# Designing a minibinder against an ArnR1-like winged helix-turn-helix protein

A methionine on one of the target's helices sits at the heart of this site, with both hydrophobic and charged residues in the surface around it. The target is an ArnR1-like winged helix-turn-helix domain-containing protein from Methanotrichaceae, and the binder is a 67-residue minibinder. All structures here are models, and every verdict on binding comes from computation rather than measurement.

Target sequence (possibly one domain of the protein): MMEELIGFVMGNKHRIKVLEIIESKGPQPAEKIAKFGRLTATVVGRALEEVAGKGLLREKGGVWEFTDLGVELSKELKKRA

Starting binder: MKFFRALKKIGYSDKEARRILRYLKKNGIKPDKSPLQFLYFLKAGKQKLSIKEALENYKIYKRLISQ

This is the structural model for those sequences.
Amino acid sequence: MMEELIGFVMGNKHRIKVLEIIESKGPQPAEKIAKFGRLTATVVGRALEEVAGKGLLREKGGVWEFTDLGVELSKELKKRA
Amino acid sequence: MKFFRALKKIGYSDKEARRILRYLKKNGIKPDKSPLQFLYFLKAGKQKLSIKEALENYKIYKRLISQ
């Protein structure tokens, strides 16, 4: 279950990158994520929606942030490292 | 080789495991627990990537977990 979600994230560099940016810089609007990642708005939007579709991120008040499940995934990754 | 056997247990074929090892060696990546765990996750998530794509993703993954 968690391992499958981790695999989903690791299967696409843009999914990993949006999570990395939010982990590093905290909640961010999509435009800032695109700027930090040197990615297009289209690429970032797709990656954010895919990751949010798995329940790992949510959009709240114009910024993207980790859900509780997303925090759990991040902790599991670091614990296994 | 323990890494080769571990890859097969995860579900990689002989051919895939040999290519992975060759590519790790070519790129100076030690065949240790770190890339093994990453490749396990790709299998668990049923992600189909070229070995080149997997290594590009691995490098970003390493940055994520070092936050």

That methionine is target M10, and binder residues F38, L42 and Y61 gather around it. The binder's helix 3 also reaches target E3, while helix 4 runs past target K13, I16, E20 and L77. Each candidate is made from the best design so far, called the baseline, and compared with it. All mutations are in the binder.

## The methionine and the binder's C-terminal end

The first candidate changes L to G at position 42, and computed binding goes down sharply. L42 in helix 3 rests against target M10, whereas the glycine variant cannot be placed reliably on the target. Glycine removes a hydrophobic side chain and tends to loosen helices, and either effect could be responsible.

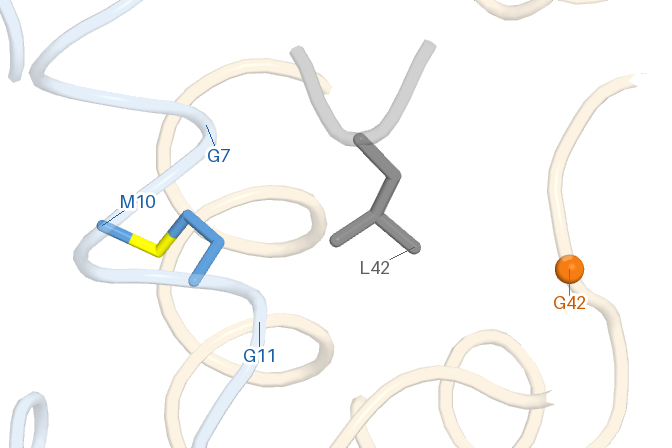
L to G at position 42, laid onto the baseline pose, with the old side chain in gray, the new residue in orange and target G7, M10 and G11 in blue. The close-ups each come from a single predicted structure, whose polar contacts are dashed; some don't hold up in repeat predictions, and the text doesn't count them.

With I to E at position 65, the design ranks far worse. The isoleucine, late in helix 4, touches target L77 and A81, and the variant has no dependable binding pose. The likely problem is a charged group facing two nonpolar side chains that cannot replace the water it would shed.

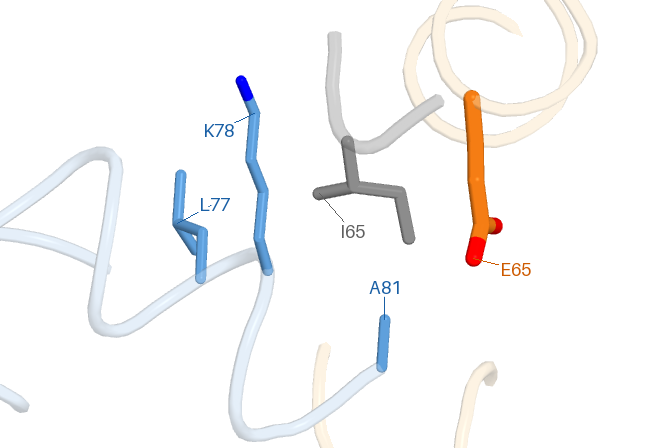
I to E at position 65, laid onto the baseline pose near target L77, K78 and A81.

Changing Q to E at position 67 is expected to hurt a great deal. The terminal glutamine hydrogen-bonds to target E20 and lies against E23 and S24, but glutamate holds no lasting contact. The two are nearly the same shape, which points to repulsion from the target's acidic side chains and the loss of a hydrogen-bond donor.

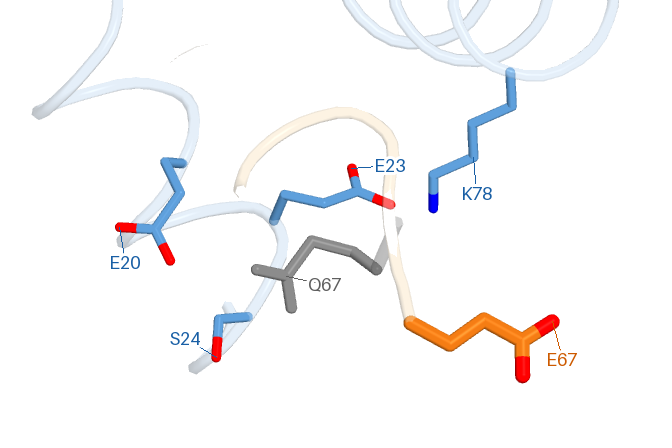
Q to E at position 67, with target E20, E23, S24 and K78.

Next come N to E at position 57 and L to N at position 64, and predicted affinity is much lower. N57 hydrogen-bonds to the backbone of target M10 and touches K13 and I16, while L64 sits among target I16, E20, E23 and L77. The variant yields no trustworthy pose. Disturbing that hydrogen bond or making a hydrophobic contact polar could each be costly, and this pair cannot separate them.

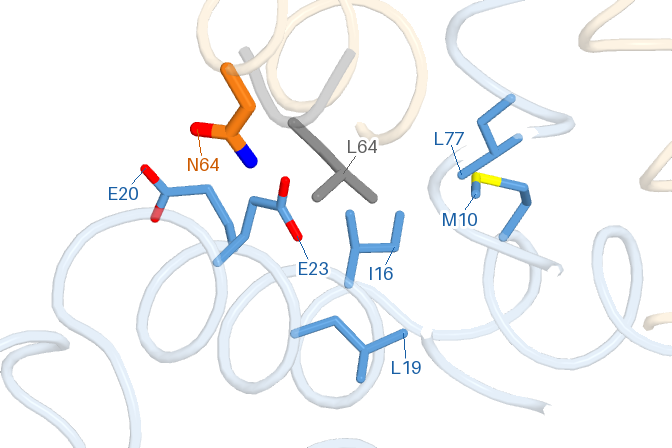
L to N at position 64, laid onto the baseline pose among target residues including I16, E20, E23 and L77.

## The contact face of helix 4

After I to V at position 65, the modelled interface improves, and this candidate becomes the baseline. Valine meets target L77 and A81 just as isoleucine does. It keeps the position nonpolar with one carbon fewer, but the contacts do not explain the gain.

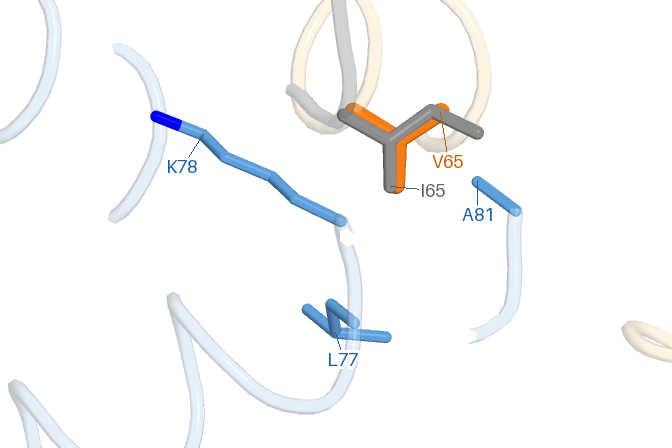
I to V at position 65, beside target L77, K78 and A81.

Combining I to L at position 60 with L to F at position 64 sends computed binding up, and both are carried forward. L60 keeps the same target neighbours, K13, I16 and K17. F64 gives up target I16, retains E20, E23 and L77, and extends to L19, S74 and K78. Nearby, binder R63 settles against target E20 and binder V65 reaches target K78, although binder E56 loses its salt bridge to target K13. The ring plausibly fills the space between target helices more completely, but neither mutation is tested alone.

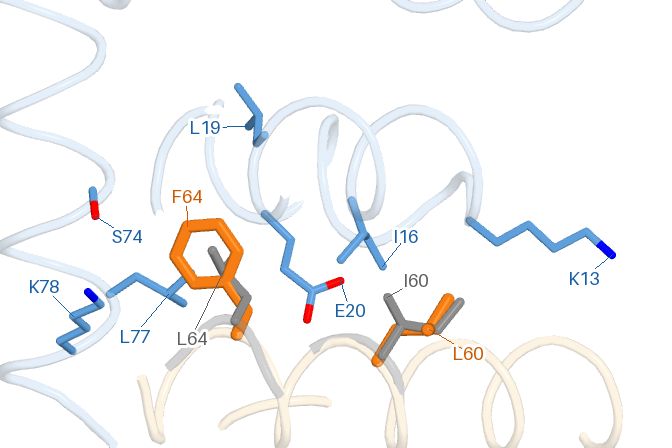
L to F at position 64 and I to L at position 60, with target K13, I16, L19, E20, S74, L77 and K78.

## Helix 3 and the patch around target E20

A candidate with F to I at position 38 and Q to Y at position 67 ranks far worse. I38 still touches target M10. In this baseline Q67 hydrogen-bonds to the backbone of target E20; tyrosine also bonds to E20 and adds a backbone hydrogen bond to target K78, but leaves E23. Elsewhere contacts come and go, with binder F41 trading target L77 for M10. These shifts offer no clear reason for so large a drop, and they show that new hydrogen bonds do not guarantee a better prediction.

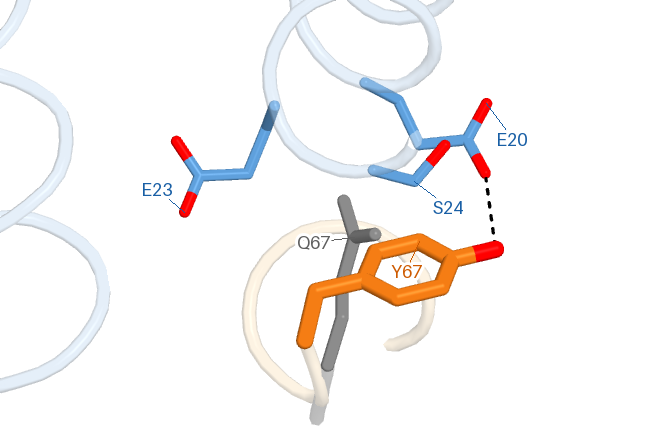
Q to Y at position 67, with target E20, E23 and S24.

The modelled interface deteriorates badly with L to H at position 42 and A to R at position 44. Histidine fails to keep leucine's contact with target M10. Arginine turns alanine's simple contact with target E3 into a salt bridge, while binder Q47 slips off target G7 and F8. Losing the leucine is a reasonable suspect, given the earlier glycine result.

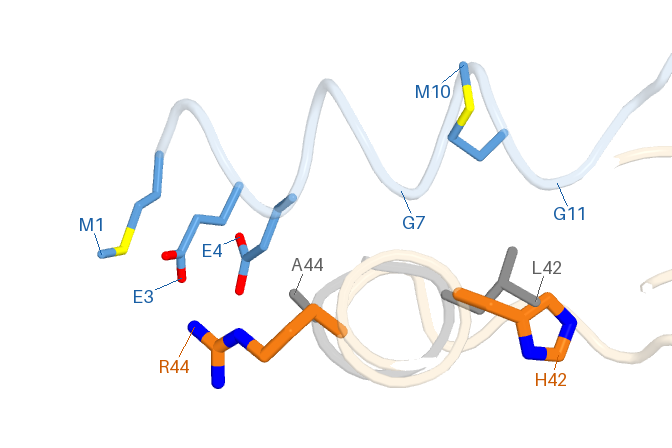
A to R at position 44 and L to H at position 42, near target residues including E3, E4, G7 and M10.

Reverting L to I at position 60 while changing R to M at position 63 lowers predicted affinity. I60 has the same partners as leucine, and the salt bridge from binder E56 to target K13 returns. Methionine, however, only grazes target K17 and E20, where arginine forms a salt bridge with E20. That lost charge pair may matter, though the reversion could contribute too.

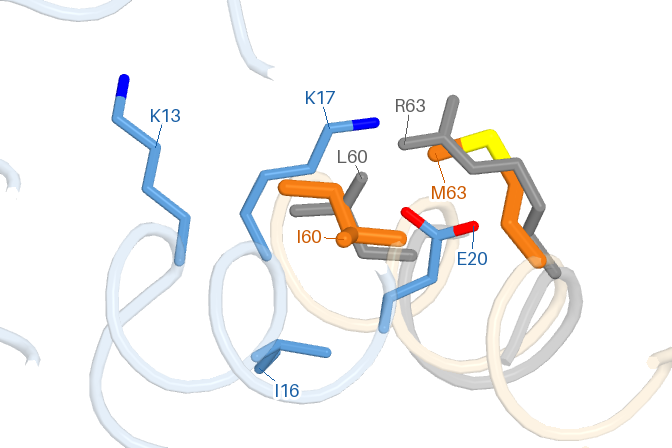
L to I at position 60 and R to M at position 63, with target K13, I16, K17 and E20.

For F to Y at position 38 together with Q to N at position 67, computed binding goes down steeply. Y38 stays on target M10 and adds a hydrogen bond to its backbone. The shorter N67 lets go of target E20, E23 and S24 and merely brushes K78. The detached terminus is a plausible cause, but a hydroxyl in the hydrophobic cluster may carry its own cost.

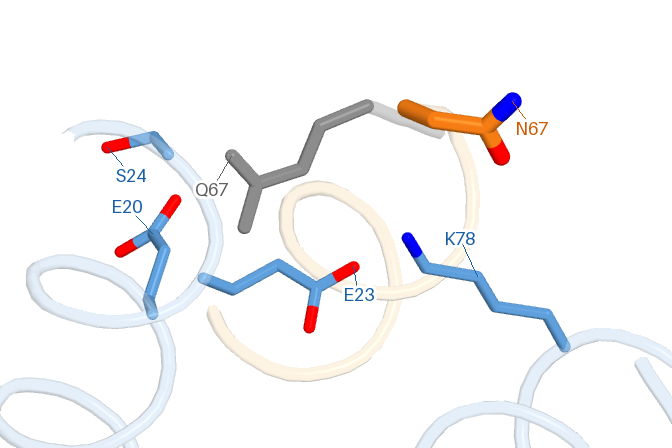
Q to N at position 67, with target E20, E23, S24 and K78.

Pairing P to L at position 35 with Q to L at position 67 is expected to help, and both enter the baseline. L67 gives up glutamine's hydrogen bond but lies along target E20, E23 and S24. Glutamates have nonpolar methylene groups behind their charged tips, and leucine can rest on those. Position 35 has no persistent target contact before or after, although removing proline might alter the stability of helix 3. The credit belongs to the pair.

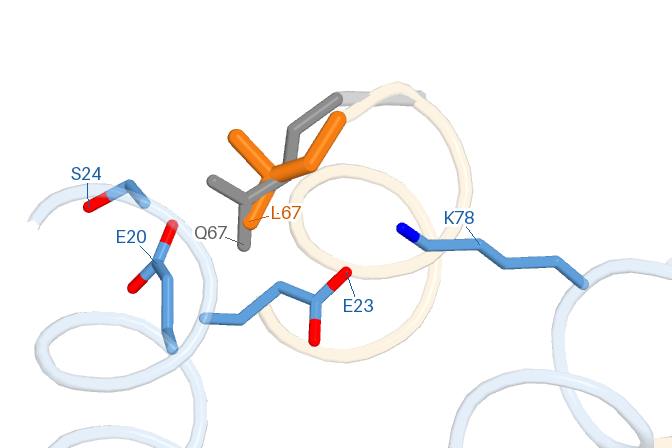
Q to L at position 67, with target E20, E23, S24 and K78.

## Facing the target's N-terminal helix

The candidate carrying K to R at position 8 and G to A at position 45 ranks worse. Position 8, in helix 1, does not engage the target with either residue. G45 in helix 3 skims target E3, E4, G7 and F8, whereas alanine presses on E4 and G7.

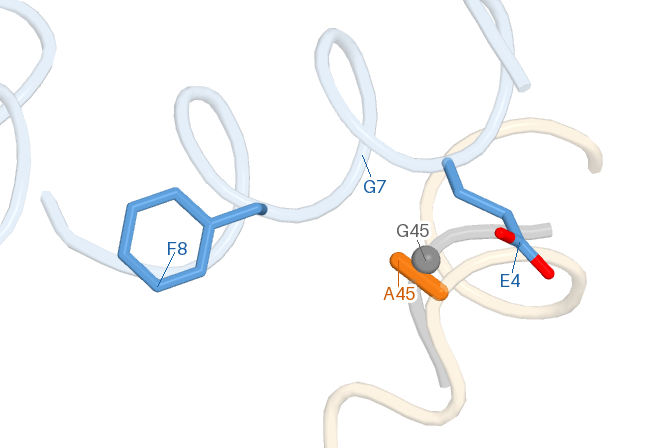
G to A at position 45, with target E4, G7 and F8.

On its own, G to A at position 45 also gives lower predicted affinity, so the mutation at position 8 is not needed for a loss. Alanine again meets target E4 and G7. Binder Y40 gains a hydrogen bond to target E3, but binder A44 loses E3 and binder Q47 loses target G7. The helices seem to approach so closely here that even a methyl group nudges neighbouring residues away.

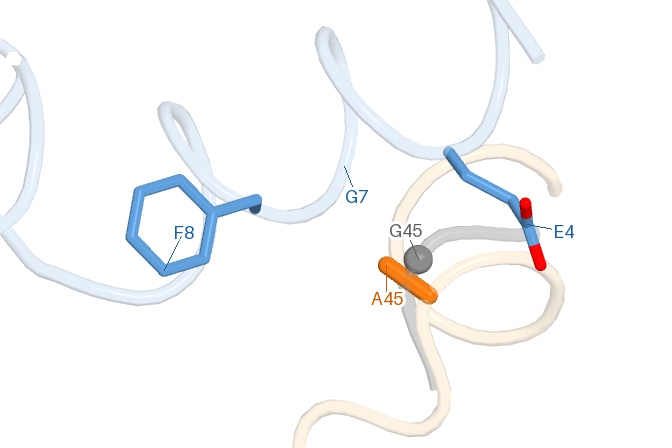
G to A at position 45, beside target E4, G7 and F8.

When Y to E at position 40 accompanies G to A at position 45, the modelled interface deteriorates severely. Tyrosine leans on target E3, and glutamate abandons that contact. Alanine behaves much as before, with binder A44 and Q47 again losing contacts. Since the drop exceeds that of alanine alone, E40 probably adds a penalty through lost aromatic packing, repulsion from E3, or both.

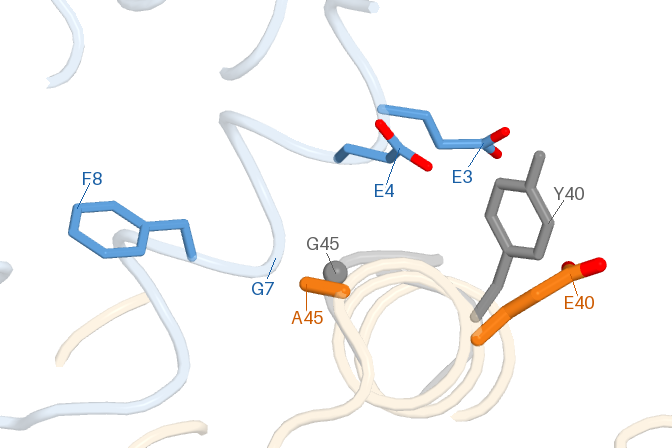
G to A at position 45 and Y to E at position 40, with target E3, E4, G7 and F8.

## Along helix 4 and the acidic edges

Introducing N to F at position 57 and V to G at position 65 is expected to hurt. F57 spreads over target G11, N12, K13 and I16, but its ring cannot make asparagine's hydrogen bond to the M10 backbone. G65 keeps only a faint touch on target L77, K78 and A81, and binder Y61 and K62 pick up contacts with A81. Those additions apparently fail to compensate, though the loss cannot be assigned to either mutation.

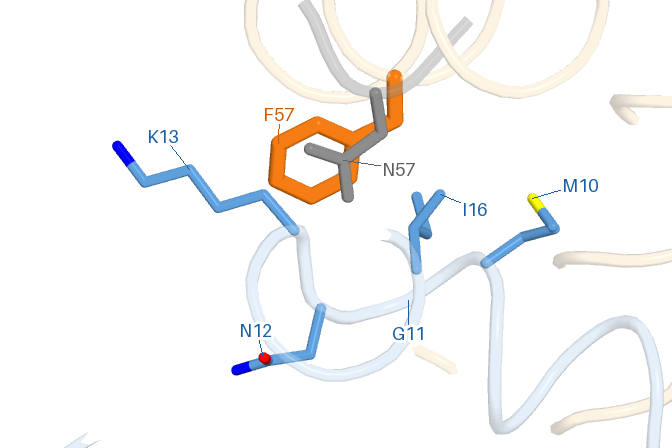
N to F at position 57, with target M10, G11, N12, K13 and I16.

Made alone, A to R at position 44 leaves computed binding about the same, so the baseline keeps alanine. Arginine preserves the contact with target E3 and forms salt bridges with E3 and E4. Such pairs often yield little, because water competes for the charges and a long side chain must give up mobility. Although the baseline has since changed, this result suggests that H42 is the damaging half of the earlier pair.

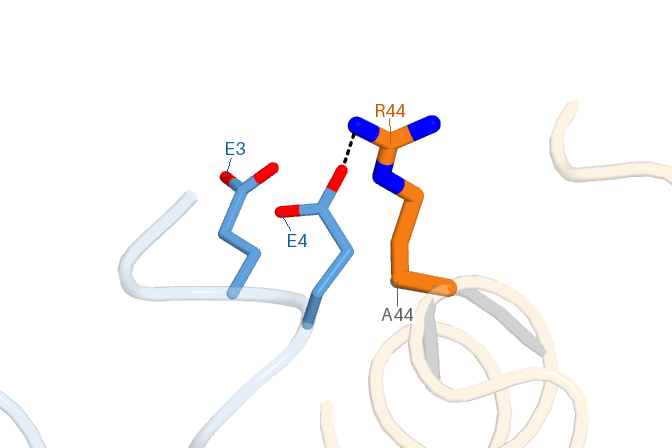
A to R at position 44, with target E3 and E4.

With R to H at position 63, predicted affinity is essentially unchanged, and arginine stays. Histidine still lies against target E20 and replaces the salt bridge with a hydrogen bond. A polar partner in close contact with E20 therefore seems sufficient.

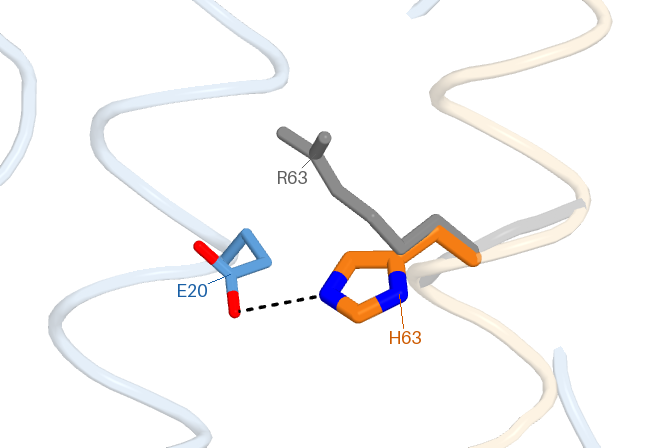
R to H at position 63, with target E20.

## What the predictions favor

The best design carries P to L at position 35, I to L at position 60, L to F at position 64, I to V at position 65 and Q to L at position 67. It ranks far better than the start, and its interface is predicted with confidence.

Final binder: MKFFRALKKIGYSDKEARRILRYLKKNGIKPDKSLLQFLYFLKAGKQKLSIKEALENYKLYKRFVSL

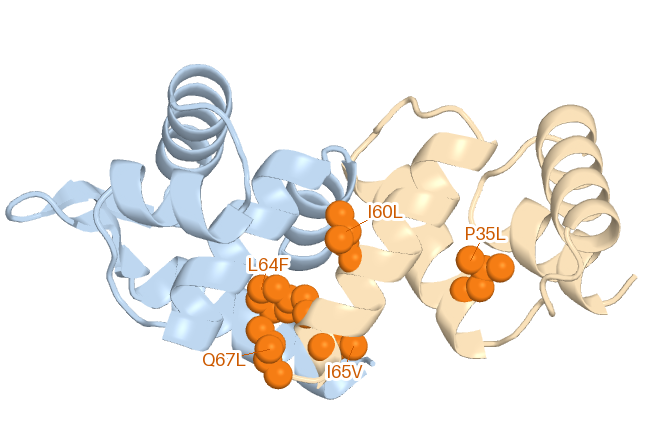
The final complex, with the target in pale blue, the binder in pale orange and the side chains that differ from the start as orange spheres.

The predictions favor hydrophobic cover for target M10, supplied by binder F38, L42 and Y61, with N57 hydrogen-bonding to its backbone. Beside the target's N-terminal helix, they prefer glycine at binder position 45 and tyrosine over glutamate at 40, while 44 accepts either alanine or arginine.

Along helix 4 and the terminus, the favored combination is L60 against target K13, I16 and K17, an aromatic F64 reaching target L19 and S74, a small nonpolar V65 on target L77 and A81, and L67 along target E20, E23 and S24. Of these, only the valine's benefit is shown in isolation. Position 63 appears to suit a side chain that can make a polar bond to target E20.

The models argue against glycine or histidine at 42, extra bulk at 45, and glutamate either facing the nonpolar patch at 65 or near the target's acidic residues at 40 and 67. An added salt bridge or hydrogen bond is no assurance of higher predicted affinity, so preserve the close nonpolar fit first.